Q: The target is the ribonuclease P protein component from an Actinomycetota bacterium, with the sequence MIGRLQRRSDFTRLTEEGTYVRFGGLWCRMIADSHLEQPQVGYAIGRSFGGAVQRNRMRRRLRVLLHTHADQLRPGLYLVGAQTSLLTASPADLGRAVDGLLHGITKHYE

The starting nanobody, numbered sequentially along its chain, is QVQLVESGGGLVQAGGSLRLSCAASGITDSIDFMGWYRQAPGKERELVAGILLADDEPYYADSVKGRFTISRDNAKNTVYLQMNSLKPEDTAVYYCAAELKDDADTLYWGQGTQVTVSS

The two are predicted to dock like this:
């Protein structure tokens, strides 16, 4: 299961200590932490994506894709962002970008 | 407000099939996601399948790909989950969920319907 990243201290910790992974216009800052019960994910979708409805749509697309692969994420903190070029990505293209990002993330577990 | 009513749960033997339905009412024009989560005893709620309505694209958890199919009937504001080749590990309470276009942080939930798969 995937929880929501909410605490300011967790955002600060990711910024200062997080490992950076990128693929296909997506990026992630991450800290694996086995003391957490589940992955906690936040989304950095800024105003460059457009108005609130457009940003909410991109966050939703990313959340749904990550939630379908929740078993691939270990407990920890994750901040996921996207380049604006992905705003118009097809479902297939965004899916491939998420798959590649997850591959990069899971290589850090090894 | 959005109201979600599930139906179709029950007891089935392994290898069998069930079809779940979820009817949405209320402010349905604002819905951008409908889907199914499940919660097994002692576990946290997990996404099983969903549809992003703007894309009309189905998404599936890895554990159910090839066995479950989500679909919708736009005229009735209803989504269905066809569950085939059921396994005991699929035993859970299944919840319908919806998200609105302008509030991606709030999920609306149905009451849940029990699915039990016996070996």
């Amino acid at each position: 299961m995937i929880g929501r990243l909410q605490r300011r201290s967790d955002f600060t910790r990711l910024t200062e200590e997080g490992t950076y992974v990128r693929f296909g216009g997506l990026w992630c800052r991450m800290i694996a932490d086995s003391h957490l019960e589940q992955p906690q994910v936040g989304y950095a979708i800024g105003r460059s994506f457009g108005g609130a409805v457009q940003r909410n749509r991109m966050r939703r697309r990313l959340r749904v894709l990550l939630h379908t692969h929740a078993d691939q994420l270990r407990p920890g903190l994750y901040l996921v962002g996207a380049q604006t070029s992905l705003l118009t990505a097809s479902p297939a293209d965004l899916g491939r970008a998420v798959d590649g990002l997850l591959h990069g993330i899971t290589k850090h577990y090894e | 407000q959005v109201q979600l009513v599930e139906s179709g749960g029950g007891l089935v033997q392994a290898g069998g099939s069930l079809r779940l339905s979820c009817a949405a009412s209320g402010i349905t024009d604002s819905i951008d996601f409908m889907g199914w989560y499940r919660q097994a005893p002692g576990k946290e709620r997990e996404l099983v399948a969903g549809i992003l309505l703007a894309d009309d694209e189905p998404y599936y958890a890895d554990s159910v790909k090839g066995r479950f199919t989500i679909s919708r009937d736009n005229a009735k504001n209803t989504v269905y989950l066809q569950m085939n080749s059921l396994k005991p590990e699929d035993t859970a309470v299944y919840y319908c969920a919806a998200e609105l276009k302008d509030d991606a942080d709030t999920l609306y939930w149905g009451q849940g319907t029990q699915v039990t798969v016996s070996s």

A: All structures and binding effects described here are computed predictions rather than measurements.

Q: What happens in the first trial, with the binder mutations Tyr59→Val in CDR2 and Lys101→Tyr in CDR3?

A: Predicted binding is greatly reduced, and no reliable complex emerges. Tyr59 had rested against Val64 and Leu65 on a target helix, while Lys101 made a backbone hydrogen bond to target Arg60. Valine may be too short for that hydrophobic patch, but either mutation could be responsible.

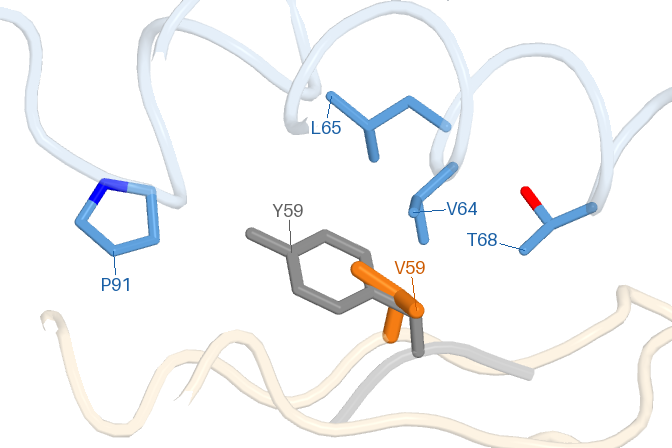
Tyr59→Val near target Val64, Leu65, Thr68 and Pro91, with the old side chain gray, the new one orange and target residues blue. Only one of the repeated predictions is pictured each time, with dashes for its possible hydrogen bonds; the discussion ignores those that don't recur across predictions.

Q: What about Asp32→His in CDR1, Asp55→Leu in CDR2 and Asp105→Ser in CDR3?

A: Predicted binding falls sharply, leaving the binder's position uncertain. Each aspartate formed salt bridges to the target: Asp32 with Arg60, Asp55 with Arg57 and Arg61, and Asp105 with Arg4. Removing so much negative charge probably suits this arginine-rich surface poorly.

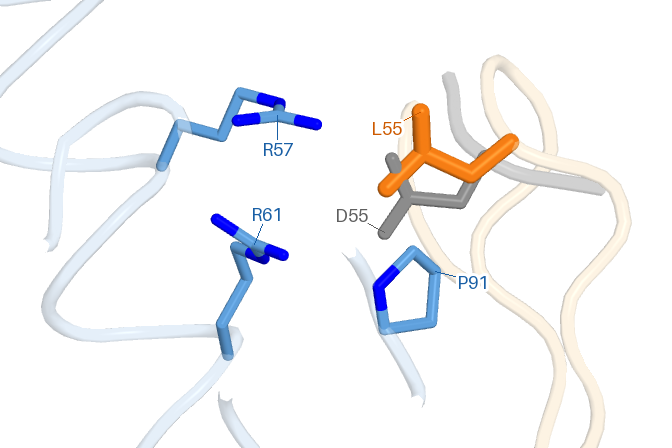
Asp55→Leu overlaid on the parent's pose, beside target Arg57, Arg61 and Pro91.

Q: And Asp55→Glu with Asp102→Thr in CDR3?

A: Predicted binding is improved, and this becomes the parent sequence, the base for further mutations. Glu55 keeps the salt bridges to target Arg57 and Arg61 and now lies against Arg61, though it gives up the contact with Pro91. Position 102 only grazes target Asn56, before and after. Glutamate's extra reach is a plausible cause, although the two mutations are not separated.

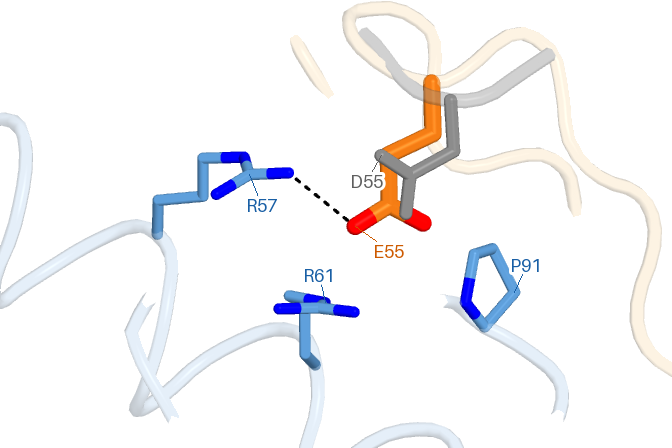
Asp55→Glu with target Arg57, Arg61 and Pro91.

Q: How do Phe33→Trp in CDR1 and Glu55→Trp fare?

A: They bring a large reduction in predicted binding, with no dependable placement of the binder. Phe33 had touched target Val64, and Glu55 had paired with target Arg57 and Arg61. Tryptophan cannot form salt bridges, and its bulk may be awkward at either site.

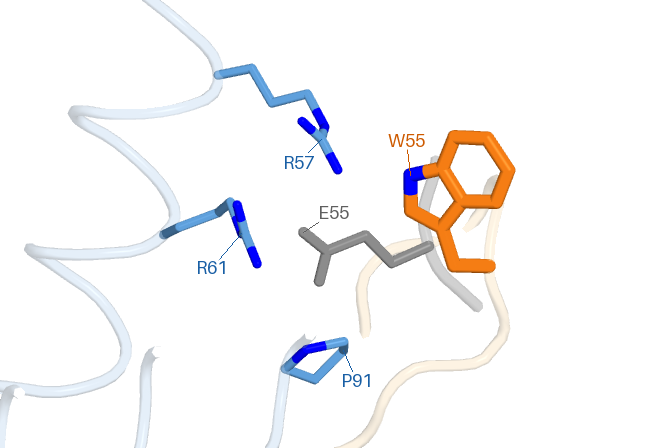
Glu55→Trp superimposed on the parent's pose, near target Arg57, Arg61 and Pro91.

Q: What follows from Tyr59→Ser and Leu100→Trp in CDR3?

A: Predicted binding is strongly reduced. Small, polar Ser59 hardly reaches target Val64 and Leu65, which tyrosine covered. Trp100 only skims target Arg60, losing the backbone hydrogen bond that Leu100 made there. Either loss could account for the drop.

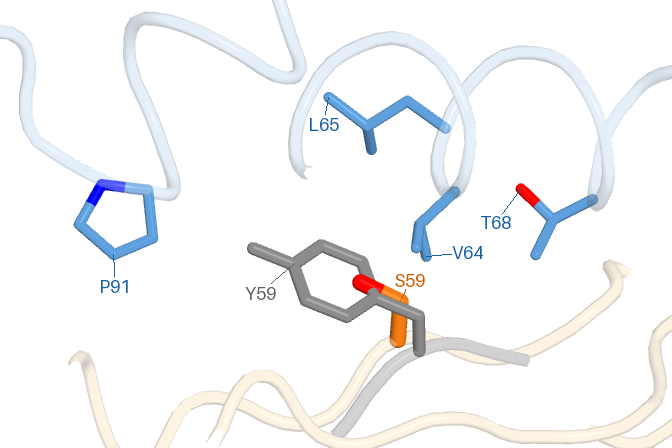
Tyr59→Ser with target Val64, Leu65, Thr68 and Pro91.

Q: Suppose the mutations are Glu55→Asp, Pro58→Thr in CDR2 and Leu107→Arg in CDR3?

A: Again predicted binding is greatly reduced. The shorter Asp55 holds target Arg57 but lets go of Arg61. Arg107 puts a positive charge near target Arg63, where leucine made no lasting contact, and repulsion may result. Position 58 stays off the target, while the binder's framework Asp62 loses its hydrogen bond to target His69.

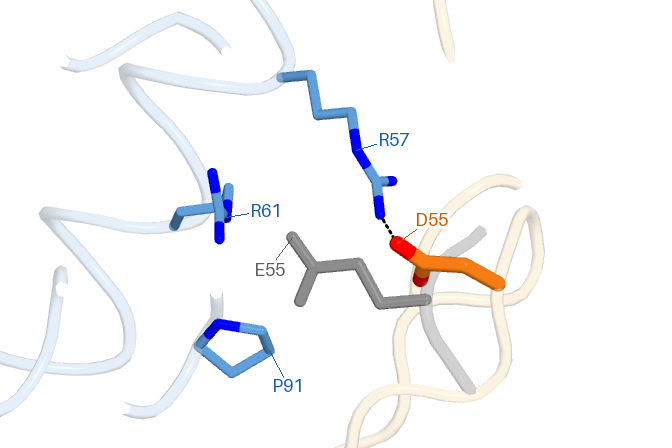
Glu55→Asp beside target Arg57, Arg61 and Pro91.

Q: What do Asp32→Glu, Glu55→Thr and Asp105→Phe do?

A: They reduce predicted binding severely, and the complex cannot be modelled with confidence. Glu32 retains the charge that paired with target Arg60. However, Thr55 has none to offer target Arg57 and Arg61, nor Phe105 for Arg4, so missing salt bridges are a likely cause.

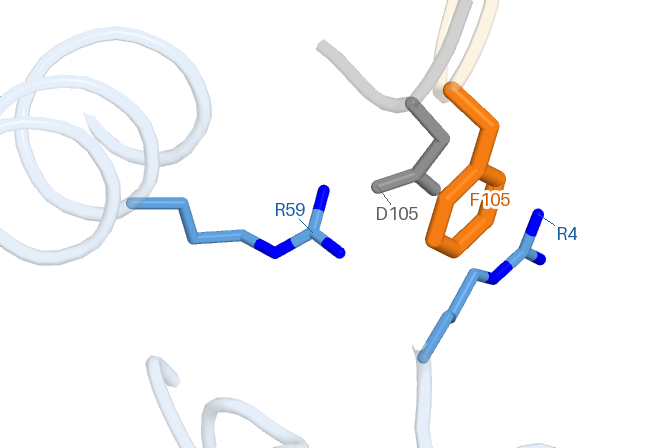
Asp105→Phe placed on the parent's pose, with target Arg4 and Arg59.

Q: And the CDR3 pair Lys101→Gly and Thr102→Leu?

A: The loss of predicted binding is large. Lys101 had backbone hydrogen bonds to target Asn56 and Arg60, and Thr102 brushed Asn56; neither replacement stays in contact. Binder Glu55 also loses its bridge to target Arg61, though framework Tyr37 gains a hydrogen bond to target His67. Glycine's flexibility may loosen the loop, which would show how a side chain can matter even when the bonds involve backbone.

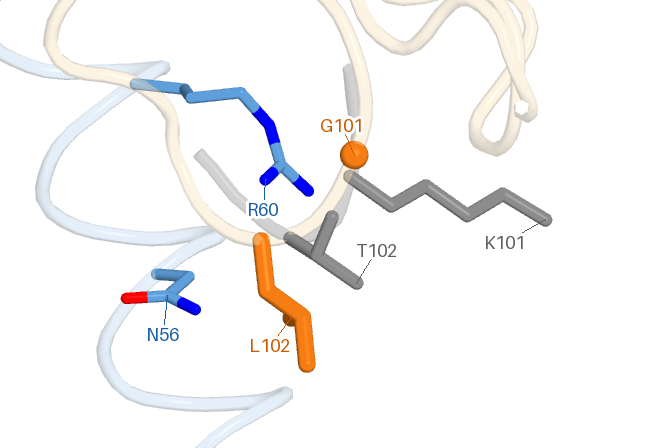
Lys101→Gly and Thr102→Leu near target Asn56 and Arg60.

Q: What does Tyr59→Leu do by itself?

A: It improves predicted binding and joins the parent sequence. Leucine sits against target Val64 and Leu65 just as tyrosine did, so the contacts alone do not explain the gain. It may fit this aliphatic patch more snugly while still offering reach that valine and serine lack.

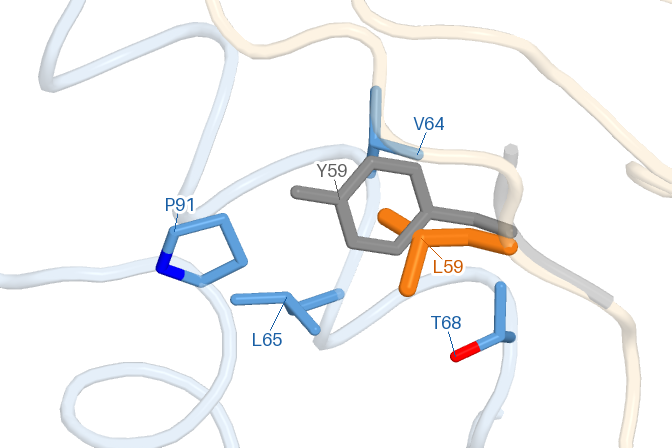
Tyr59→Leu with target Val64, Leu65, Thr68 and Pro91.

Q: How does the binder respond to Asp32→Tyr and Leu100→Val?

A: Its predicted binding is much reduced, with no trustworthy binding position. Both original residues engaged target Arg60, Asp32 through a salt bridge and Leu100 through a backbone hydrogen bond. Tyrosine removes the charge, and valine, which branches close to the backbone, may alter the loop's shape.

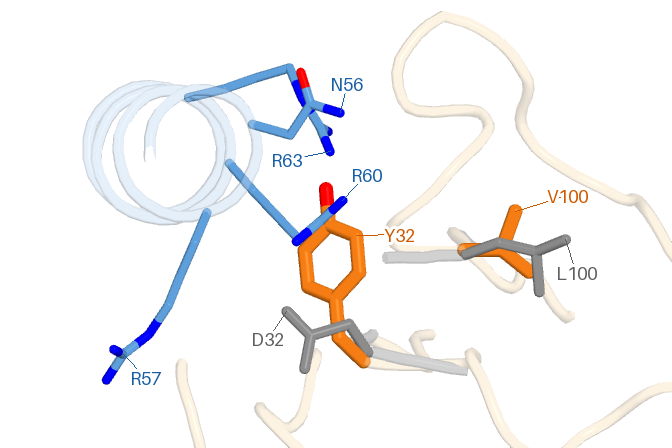
Asp32→Tyr and Leu100→Val overlaid on the parent's pose, near target Asn56, Arg57, Arg60 and Arg63.

Q: What comes of Thr28→Ile and Phe33→Tyr in CDR1, with Glu99→Asp in CDR3?

A: Predicted binding is improved, and all three enter the parent sequence. Position 28 remains away from the target. Tyr33 touches target Arg60 as well as Val64, and Asp99 keeps glutamate's salt bridges to target Arg60 and Arg63. Binder Thr102 and Ala104 gain backbone hydrogen bonds to target Asn56, and Ala104 settles against Arg60, while binder Asp62 loses bonds to target Thr68 and Gln72. The shorter acid may draw CDR3 closer, though this trial cannot single it out.

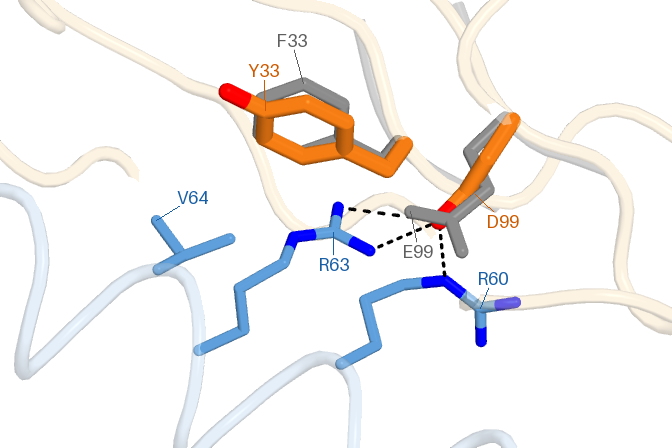
Glu99→Asp and Phe33→Tyr with target Arg60, Arg63 and Val64.

Q: What about Asp32→Glu, Leu52→Ile in CDR2 and Ala104→Met in CDR3?

A: Predicted binding is reduced substantially. Glu32 still touches target Arg60 but no longer forms the salt bridge. Ile52 preserves leucine's contacts with target Arg60, Arg61 and Val64. Met104 reaches target Arg59 but loses Asn56, as does binder Thr102, and the bridge from binder Glu55 to target Arg61 disappears. The longer side chains may displace the loops.

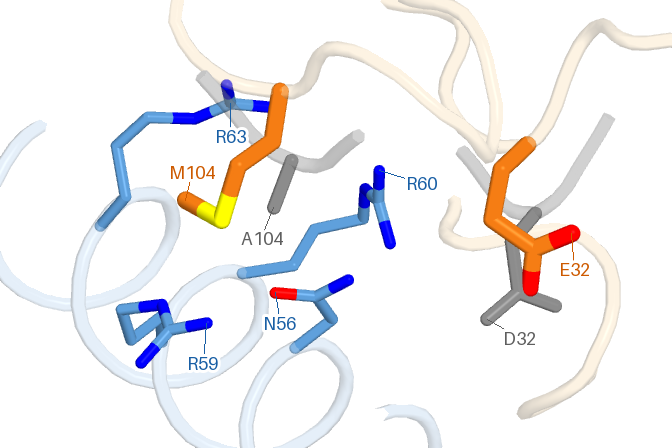
Ala104→Met and Asp32→Glu near target Asn56, Arg59, Arg60 and Arg63.

Q: And Glu57→Met in CDR2 with Asp105→Glu?

A: This pair reduces predicted binding. Met57 meets target Pro91 as glutamate did, and Glu105 maintains the salt bridges to target Arg4 and Arg59. Binder Asp62 loses its hydrogen bond to target His69, but otherwise the contacts offer little explanation. Having less negative charge overall might contribute.

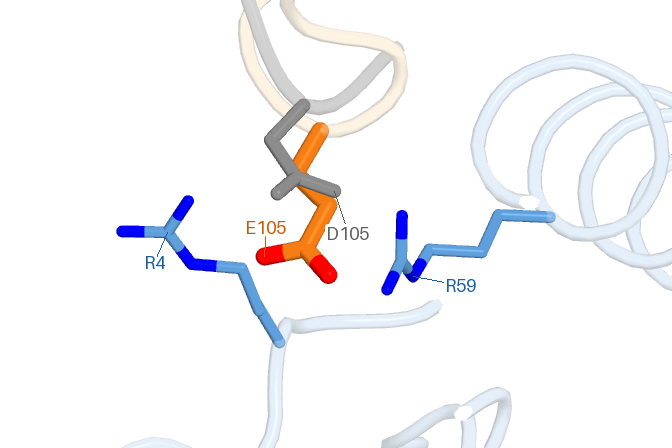
Asp105→Glu with target Arg4 and Arg59.

Q: What is the effect of Ala104→Thr alone?

A: A large reduction in predicted binding follows. Threonine still lies against target Asn56 and Arg60, but alanine's backbone hydrogen bonds to Asn56 and Arg63 are gone. This suggests that the loop needs a small side chain here to approach the helix closely.

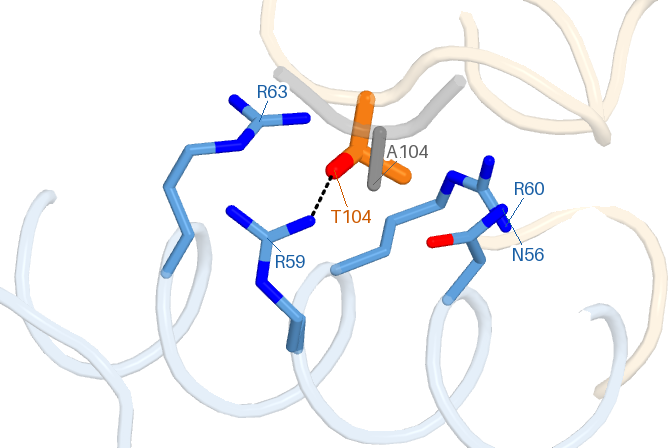
Ala104→Thr among target Asn56, Arg59, Arg60 and Arg63.

Q: How do Glu57→Phe, Leu59→Thr and the CDR3 mutation Asp103→Tyr turn out?

A: Predicted binding drops steeply, and no convincing complex forms in the model. Glu57 had touched target Pro91, Leu59 covered target Val64 and Leu65, and Asp103 lightly met target Asn56 and Arg60. Threonine is probably too short and polar for leucine's role, but the removal of two acids could matter too.

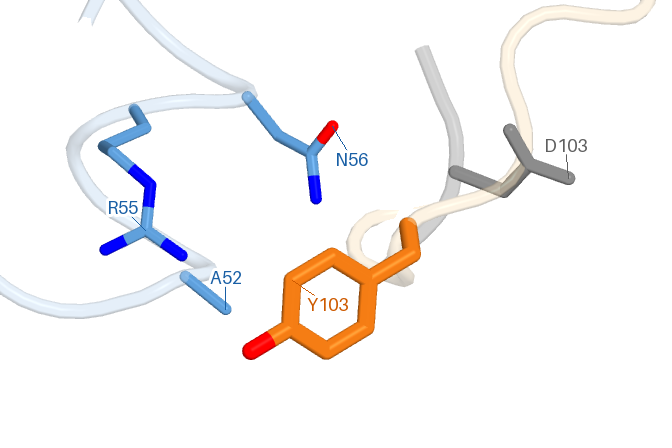
Asp103→Tyr superimposed on the parent's pose, near target Ala52, Arg55 and Asn56.

Q: What happens with Glu57→Val, Lys101→Tyr and Ala104→Trp?

A: Predicted binding is greatly reduced, and the binder's placement is unresolved. Glu57 had contacted target Pro91, while Lys101 and Ala104 made backbone hydrogen bonds to target Asn56. Tryptophan seems unlikely to fit where even threonine is poorly tolerated, although the other mutations may contribute.

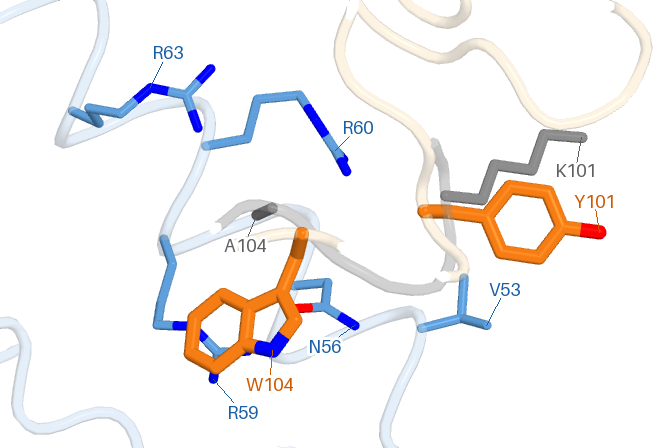
Ala104→Trp and Lys101→Tyr placed on the parent's pose, with target Val53, Asn56, Arg59, Arg60 and Arg63.

Q: What if Ile28→Thr and Tyr33→Phe restore those starting residues?

A: Predicted binding is essentially unchanged, and the parent sequence stays. Thr28 remains clear of the target, and Phe33 touches target Arg60 and Val64 as tyrosine did, so the hydroxyl appears dispensable. Because this variant keeps Asp99, it points to Glu99→Asp as the main source of the earlier gain.

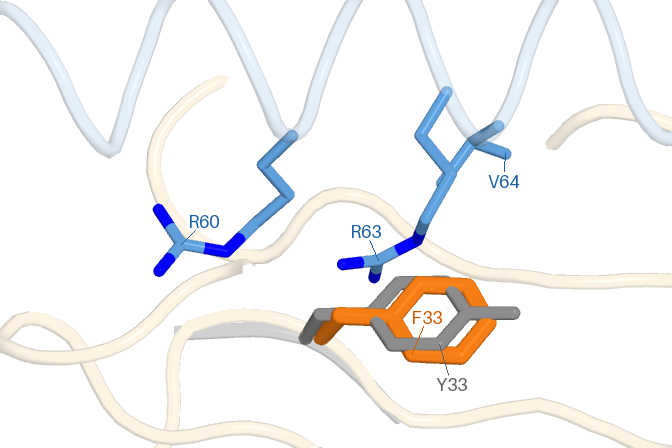
Tyr33→Phe with target Arg60, Arg63 and Val64.

Q: And Tyr33→Phe combined with Asp99→Glu?

A: This time predicted binding is reduced. Glu99 still bridges to target Arg60 and Arg63, but Phe33 and Ala104 slip off Arg60, and binder Thr102 and Ala104 lose their backbone hydrogen bonds to target Asn56. Since phenylalanine was tolerated alongside Asp99, the longer acid probably seats CDR3 less well.

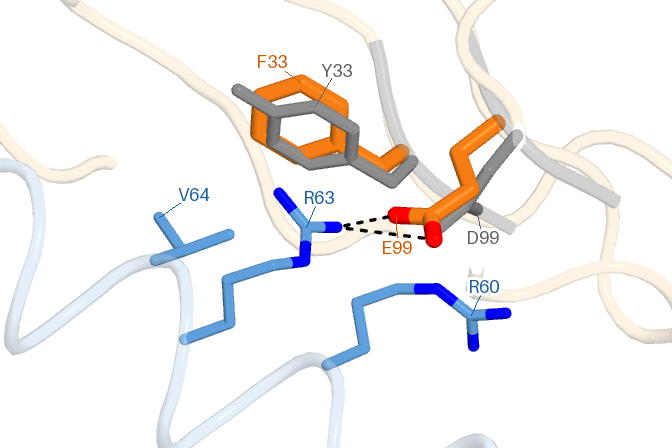
Asp99→Glu and Tyr33→Phe beside target Arg60, Arg63 and Val64.

Q: What do Tyr33→Val, Ala54→Tyr in CDR2 and Glu55→Trp give?

A: Predicted binding is sharply reduced, without a credible docked arrangement. Valine removes the ring that met target Arg60 and Val64, tyrosine adds bulk where Ala54 grazed target Arg57, and tryptophan removes the charge paired with Arg57 and Arg61. Their separate effects are unknown.

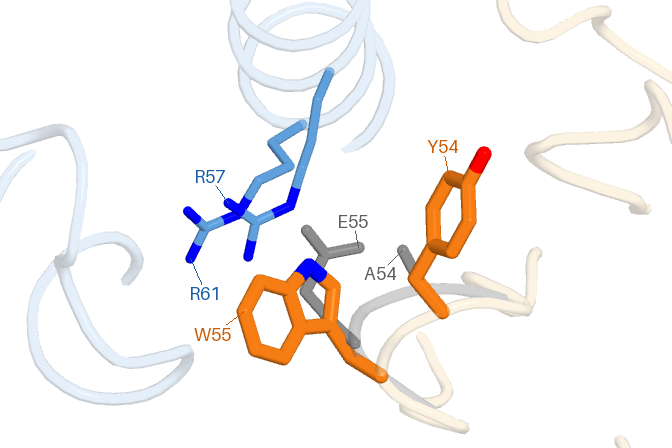
Glu55→Trp and Ala54→Tyr overlaid on the parent's pose, near target Arg57 and Arg61.

Q: Which design ranks highest overall?

A: The one carrying Thr28→Ile, Phe33→Tyr, Asp55→Glu, Tyr59→Leu, Glu99→Asp and Asp102→Thr. Its predicted binding is greatly improved over the start, and its interface is modelled with confidence. Its sequence is QVQLVESGGGLVQAGGSLRLSCAASGIIDSIDYMGWYRQAPGKERELVAGILLAEDEPLYADSVKGRFTISRDNAKNTVYLQMNSLKPEDTAVYYCAADLKTDADTLYWGQGTQVTVSS

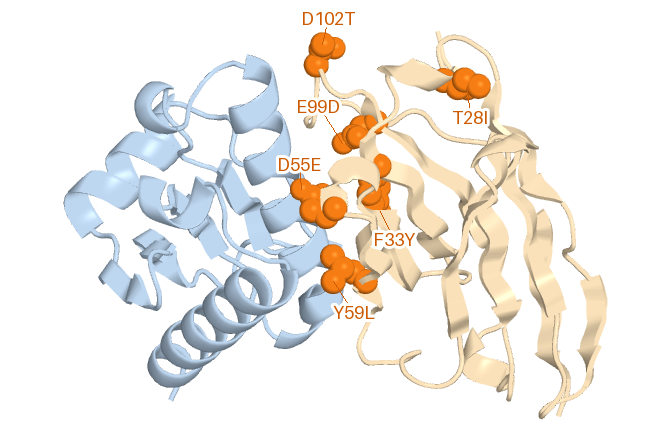
The whole final complex, with the target pale blue, the binder pale orange and side chains that differ from the start as orange spheres.

Q: What does this target want from a binder?

A: The predictions favor acids of the right length facing its arginines. Binder Asp32 pairs with target Arg60, Glu55 with Arg57 and Arg61, Asp99 with Arg60 and Arg63, and Asp105 with Arg4 and Arg59. The longer glutamate appears preferable at 55, and the shorter aspartate at 99.

They also favor hydrophobic cover around target Val64 and Leu65, supplied by the binder's Leu59, Leu52 and either phenylalanine or tyrosine at 33. Binder residues 100, 101, 102 and 104 add backbone hydrogen bonds along the helix bearing target Asn56, Arg60 and Arg63, with little apparent room beyond alanine at 104.

The changes to avoid are removing the paired acids, adding positive charge near target Arg63, using short side chains at binder position 59, and introducing bulk or glycine at CDR3's contact positions. Most of those cautions come from combined mutations, so the firmest predicted preferences are leucine at 59, alanine at 104 and aspartate at 99.